The target is SPV1_08141, a bacterial protein of the MEMO1 family, and the sequence used here may be just one domain of it. The binder is a nanobody, numbered sequentially along its chain.

Target sequence: MSVRPAAVAGLFYPADRAELCDMIARELAQVDVVSPCPRALVAPHAGYIYSGPTAAYAYALLSKSPVSRVVIAGPAHRVAFRGVAVASSSAFRTPLGDVPLAADGRELAERFDCVAIDDGAHAMEHSLEVQLPFLQTVLGSFELLPLCVGAVEASELADVLESLWGDAQMLFVISSDLSHYHPYAEARRMDLTTIDRILEGQSIDHEQACGATGINAMNILAKQHGLQAQLLDYRNSGDTAGDRDRVVGYASLAFG

Starting nanobody: QVQLVESGGGLVQAGGSLRLSCAASGRTSSIKLMGWFRQAPGKEREFVAAITWGGDNTYYADSVKGRFTISRDNAKNTVYLQMNSLKPEDTAVYYCAALTLVDNDFLGAEAYAYWGQGTQVTVSS

The target's site is built mostly from loops, which carry Ala6 to Phe12, Ala15, Gly47, His77, Arg78, Met124, Tyr181 and Val248, while helices supply Ile49, Tyr50 and His126. Each trial makes swaps in the parent, the best nanobody so far, and is compared with it. None of these binders has been made or tested, so all structures and outcomes are predictions.

## Trial 1

Problem: What follows from p.Asn57Ser in CDR2, with p.Asp103Gly, p.Asp105Asn and p.Phe106Met in CDR3?

Solution: Predicted affinity decreases, and the parent stays. The variant has no reliable pose. In the parent, Asn57 grazes target Ala9 and Gly10, Asp103 rests on target Ala46 and Val248, Asp105 forms a salt bridge with target Arg78, and Phe106 lies against target Leu11, Phe12 and Arg78. Losing both a charge pair and an aromatic ring could be costly, though no single swap can be blamed.

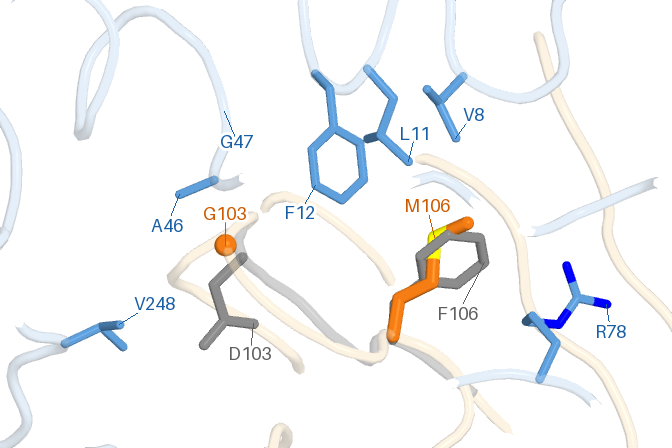
Swaps p.Asp103Gly and p.Phe106Met, with old side chains gray, new ones orange, and target residues including Leu11, Phe12, Arg78 and Val248 blue. Here and below, any dashes link polar atoms that lie close in one sampled model; the text follows the consensus of the predictions, so the two can differ.

## Trial 2

Problem: How does the nanobody fare with p.Gly54Lys in CDR2 and p.Phe106Trp in CDR3?

Solution: Predicted affinity is essentially unchanged, so neither swap is kept. The larger tryptophan ring retains the phenylalanine's partners and also reaches target Val8 and Met124, yet the pair brings no net gain. Neither glycine nor lysine at 54 holds a lasting contact.

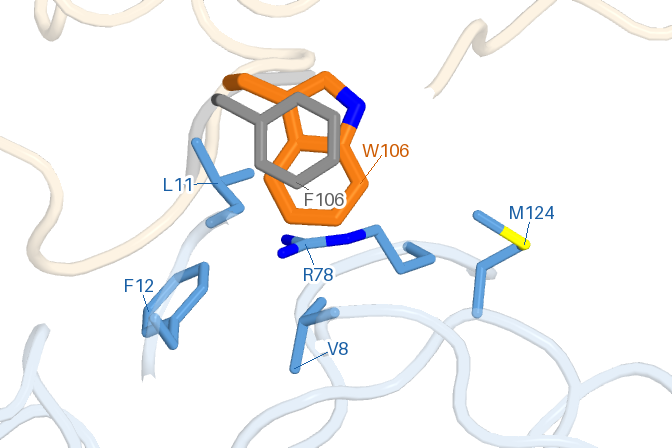
Swap p.Phe106Trp with target Val8, Leu11, Phe12, Arg78 and Met124.

## Trial 3

Problem: What happens when p.Leu33Lys in CDR1 joins p.Val102Ile, p.Glu110Tyr and p.Ala111Leu in CDR3?

Solution: Predicted affinity decreases sharply, and the swaps are dropped. No dependable pose emerges. The parent's Leu33 and Val102 both touch target Leu11, while Glu110 makes a backbone hydrogen bond to target Arg246, which Ala111 only brushes. A charged lysine beside the greasy Leu11 is a plausible culprit, but it is not tested alone.

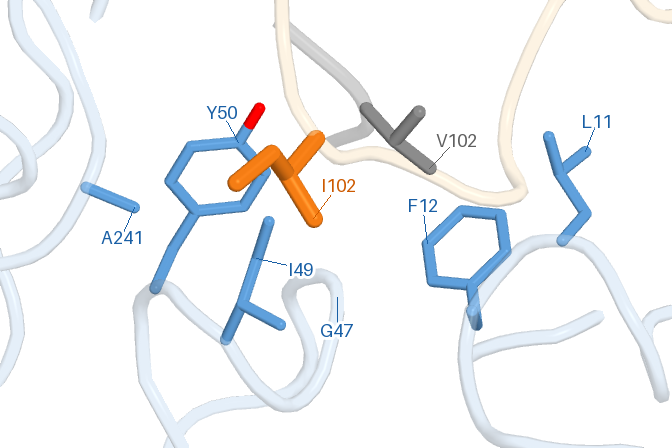
Swap p.Val102Ile, overlaid on the parent's pose, with target Leu11, Phe12, Ile49 and Tyr50.

## Trial 4

Problem: What is the effect of p.Thr52Val in CDR2 together with p.Asn104Pro, p.Phe106Trp and p.Glu110Leu in CDR3?

Solution: Predicted affinity increases, and all four swaps enter the new parent. The pose shifts. Val52 meets target Gly10 where threonine met Leu11, and Trp106 adds target Val8 to the ring's partners. Pro104 gives up the asparagine's hydrogen bond to target His180 and skims target Arg78, His126 and Tyr181, while Leu110 loses the link to target Arg246.

Elsewhere, binder Asn57 gains a hydrogen bond to the backbone of target Ala6. Binder Tyr59 leaves target Leu11, binder Asp103 leaves target Val248, and binder Val102 loses its backbone bond to target Gly47. Proline may stiffen CDR3 in a useful shape, but the credit belongs to the whole set.

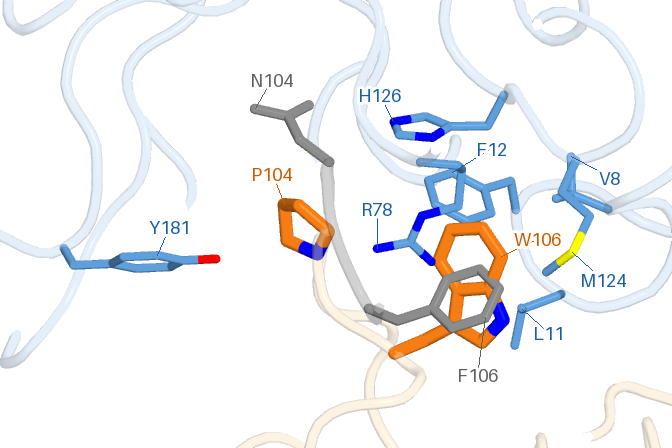
Swaps p.Phe106Trp and p.Asn104Pro with target Val8, Leu11, Phe12, Arg78, His126 and Tyr181.

## Trial 5

Problem: What do two neighbouring arginines in CDR3, p.Val102Arg and p.Asp103Arg, do?

Solution: They bring a large decrease in predicted affinity and are discarded. In the parent, Val102 nestles against target Leu11 and Phe12, and Asp103 hydrogen-bonds to target Tyr181. The variant cannot be placed with confidence, perhaps because long, charged side chains fit poorly beside this hydrophobic patch.

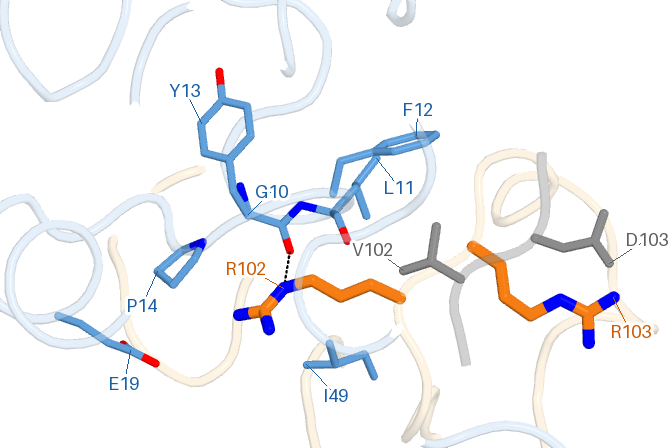
Swaps p.Val102Arg and p.Asp103Arg with target residues including Leu11, Phe12, Tyr13 and Ile49.

## Trial 6

Problem: What if p.Trp106Phe alone restores the original ring in CDR3?

Solution: Predicted affinity decreases steeply, so Trp106 stays. Tryptophan covers target Val8, Leu11, Phe12 and Arg78, whereas the phenylalanine variant finds no convincing pose. Since phenylalanine serves in the starting design, the need for the larger ring probably reflects this parent's shifted fit.

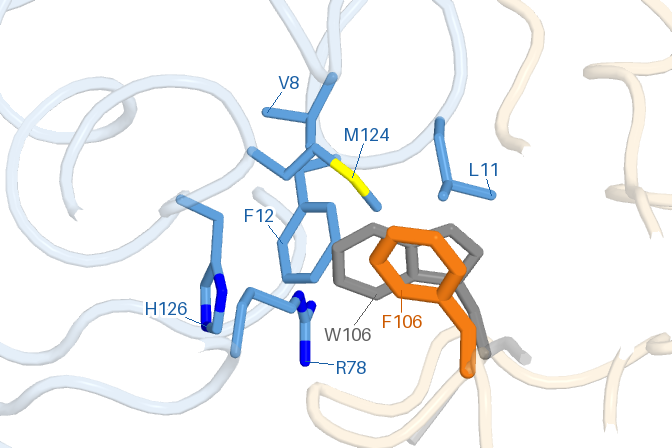
Swap p.Trp106Phe with target Val8, Leu11, Phe12, Arg78, Met124 and His126.

## Trial 7

Problem: How does p.Trp106Phe behave alongside p.Val102Ser, also in CDR3?

Solution: Again there is a large decrease in predicted affinity, and the parent is retained. Ser102 exchanges valine's packing on target Leu11 and Phe12 for hydrogen bonds to the backbones of target Leu11 and Gly47 and a contact with target Tyr50. Of tryptophan's partners, Phe106 keeps only target Arg78.

Binder Thr100, Asp103 and Pro104 gain contacts with target Tyr50, Tyr181 and His77, respectively, while binder Asn57 loses its bond to target Ala6. The new contacts apparently cannot make up for uncovering the hydrophobic patch.

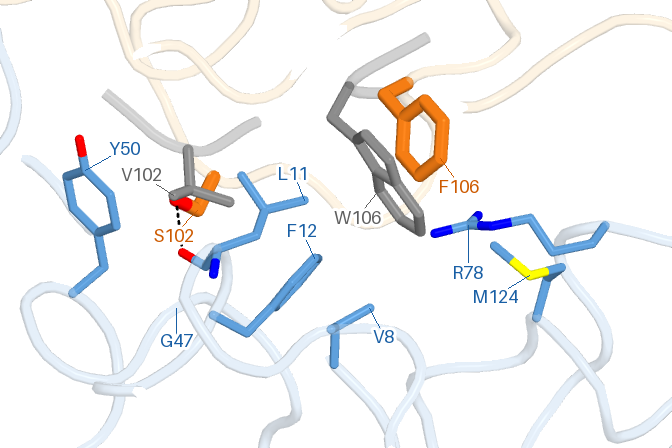
Swaps p.Trp106Phe and p.Val102Ser with target Leu11, Phe12, Gly47, Tyr50 and Arg78.

## Trial 8

Problem: What comes of p.Leu101Phe and p.Ala113Asp, near opposite ends of CDR3?

Solution: Predicted affinity increases, and both swaps are carried forward. Leucine only grazes target Tyr50, but Phe101 sits firmly against it, as one aromatic ring readily does with another. Position 113 has no persistent contact before or after, making Phe101 the likelier contributor, although the two are not separated.

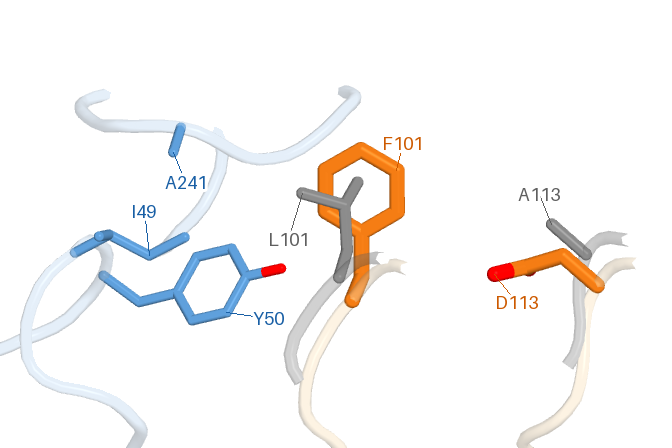
Swaps p.Leu101Phe and p.Ala113Asp with target Ile49, Tyr50 and Ala241.

## Trial 9

Problem: Where do p.Val52Asn and p.Tyr59Ile in CDR2, with p.Pro104Trp and p.Trp106Gln in CDR3, leave the design?

Solution: Predicted affinity decreases greatly, and none is kept. The variant lacks a trustworthy pose. In the parent, Val52 touches target Gly10, Tyr59 hydrogen-bonds to the backbone of target Ala7, and Pro104 rests on target His126 with a backbone bond to target Arg78. Isoleucine lacks tyrosine's hydroxyl, tryptophan may crowd the proline's niche, and glutamine offers no ring to target Leu11 and Phe12. Any of these could matter.

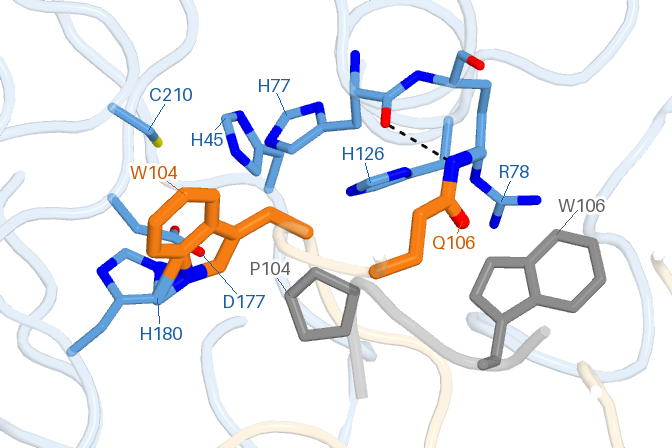
Swaps p.Pro104Trp and p.Trp106Gln with target residues including His77, Arg78, His126 and His180.

## Trial 10

Problem: What results from p.Trp53Arg and p.Asn57Tyr in CDR2, combined with p.Trp106Phe in CDR3?

Solution: A sharp decrease in predicted affinity leaves the parent in place. No pose is well supported. The parent's Trp53 makes no regular contact, but Asn57 hydrogen-bonds to the backbone of target Ala9, which a bulky tyrosine may be unable to do. Shrinking the ring at 106 could also contribute, as in trial 6.

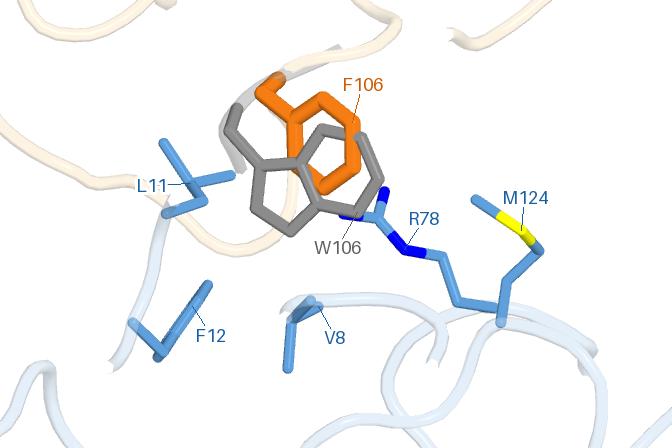
Swap p.Trp106Phe with target Val8, Leu11, Phe12, Arg78 and Met124.

## Trial 11

Problem: What does p.Gly54Lys in CDR2 do by itself?

Solution: Predicted affinity increases, and Lys54 joins the parent. Glycine has no stable contact, and lysine merely brushes target Gly10 and Ala15, so the contacts do little to explain the gain. The same swap is part of the neutral pair in trial 2, suggesting that its value depends on context.

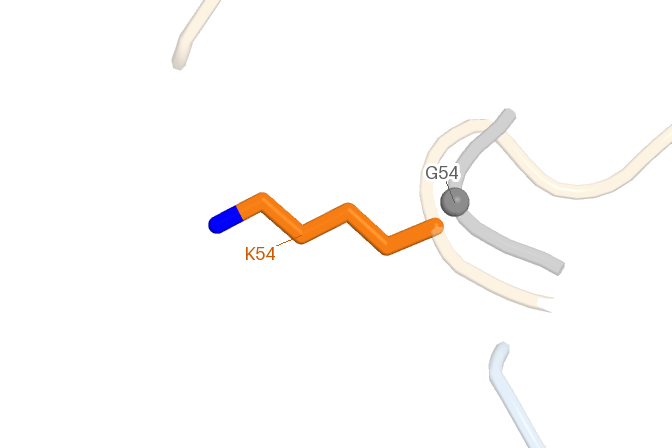
Swap p.Gly54Lys, with no target residue near enough to be drawn.

## Trial 12

Problem: How do p.Val102Ile, p.Asp103Asn and p.Trp106Phe work together in CDR3?

Solution: The result is an increase in predicted affinity, and all three are adopted. Ile102 keeps valine's contacts with target Leu11 and Phe12, extends to target Ile49 and Tyr50, and makes a backbone hydrogen bond to the latter. Asn103, like aspartate, only skims target Phe12 and Tyr181. Phe106 holds all of tryptophan's partners and adds target Met124.

Isoleucine's extra carbon may complete the hydrophobic packing so that the smaller ring suffices. That remains an inference, since position 103 changes too and the parent has moved on since the earlier phenylalanine trials.

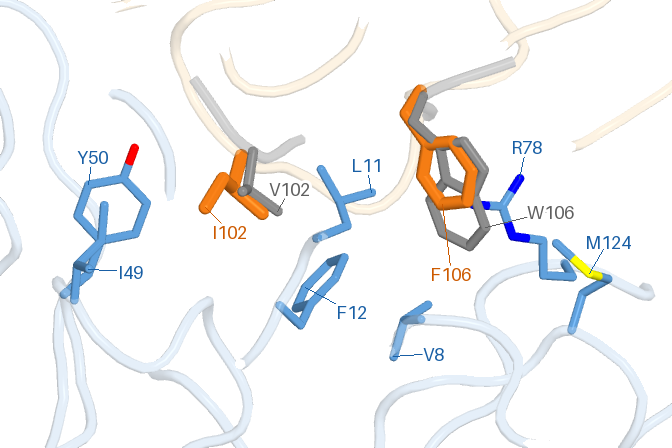
Swaps p.Trp106Phe and p.Val102Ile with target Leu11, Phe12, Ile49, Tyr50, Arg78 and Met124.

## Trial 13

Problem: What is the outcome of p.Pro104Gln and p.Asp105Leu in CDR3?

Solution: Predicted affinity decreases, so the parent stands. Gln104 preserves proline's packing on target His77 and His126 and its backbone bond to target Arg78, and neither residue at 105 engages the target steadily. Binder Phe106, however, loses target Met124. A more flexible loop or an exposed leucine might account for the decline.

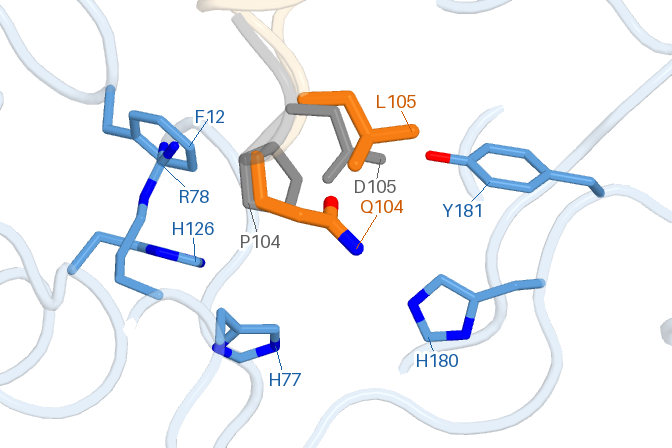
Swaps p.Pro104Gln and p.Asp105Leu with target residues including His77, Arg78 and His126.

## Trial 14

Problem: What about p.Thr100Phe and p.Asp105Glu, both in CDR3?

Solution: Predicted affinity holds roughly level, and the swaps are left behind. Phe100 grazes target Tyr50 just as threonine does, and Glu105, like aspartate, finds no lasting partner. Binder Phe106 slips from target Val8 and Met124 without evident cost, so these outer contacts may be secondary.

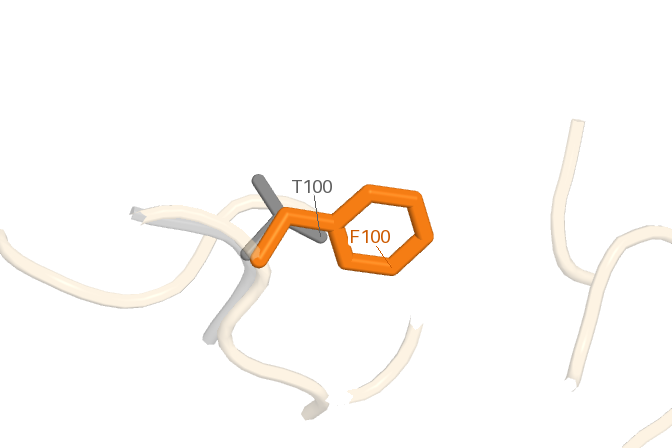
Swap p.Thr100Phe, with no target residue close enough to appear.

## Trial 15

Problem: How does CDR3 respond to p.Phe101Trp, p.Ile102Tyr and p.Phe106Gln?

Solution: Predicted affinity decreases heavily, and the parent is kept. The variant has no credible pose. The parent's Phe101 and Ile102 meet target Tyr50, and Ile102 and Phe106 share target Leu11 and Phe12. Larger rings at 101 and 102 may overfill the space, while polar glutamine removes hydrophobic cover at 106.

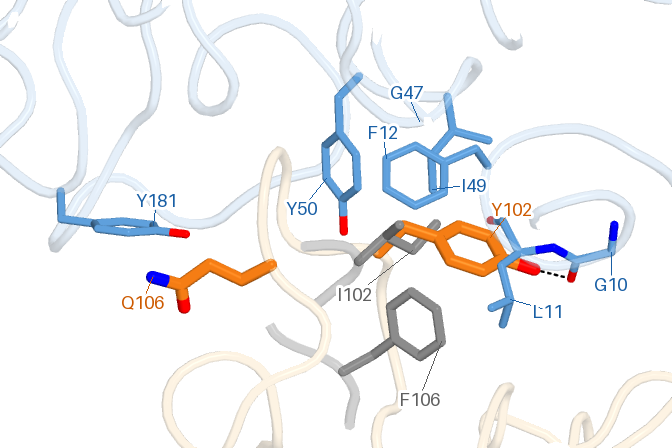
Swaps p.Ile102Tyr and p.Phe106Gln with target residues including Leu11, Phe12, Ile49 and Tyr50.

## What the target wants

The best design comes from trial 12, with a confidently modelled interface and a large increase in predicted affinity over the start. It carries p.Thr52Val, p.Gly54Lys, p.Leu101Phe, p.Val102Ile, p.Asp103Asn, p.Asn104Pro, p.Glu110Leu and p.Ala113Asp.

Final nanobody: QVQLVESGGGLVQAGGSLRLSCAASGRTSSIKLMGWFRQAPGKEREFVAAIVWKGDNTYYADSVKGRFTISRDNAKNTVYLQMNSLKPEDTAVYYCAALTFINPDFLGALAYDYWGQGTQVTVSS

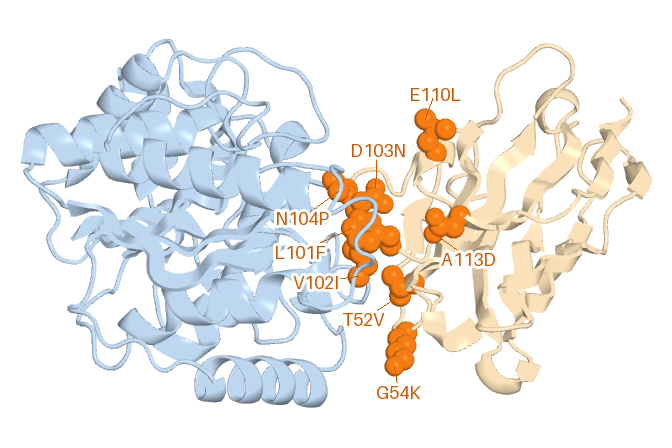
The final complex, with the target pale blue, the binder pale orange and side chains that differ from the start as orange spheres.

The predictions favor hydrophobic cover for target Leu11 and Phe12. Binder Leu33 and Val52 flank the leucine, while Ile102 and an aromatic ring at 106 lie against both. The preferred ring depends on its surroundings: tryptophan in an earlier parent with Val102, phenylalanine in the design with Ile102 and Asn103.

Around this core, they favor binder Phe101 against target Tyr50, a compact Pro104 beside target His77 and His126, and Leu107 against target Arg78. Binder Asn57 and Tyr59 supply hydrogen bonds to the target's backbone around Ala7 and Ala9. Lys54 helps for reasons that remain unclear, and the starting salt bridge from binder Asp105 proves dispensable in the later pose.

The predictions argue against charged or polar residues at binder positions 33 and 102, a non-aromatic residue at 106, and bulky rings at 57, 102 or 104. Each of these appears only alongside other swaps, so they are cautions about combinations rather than firm rules for single positions.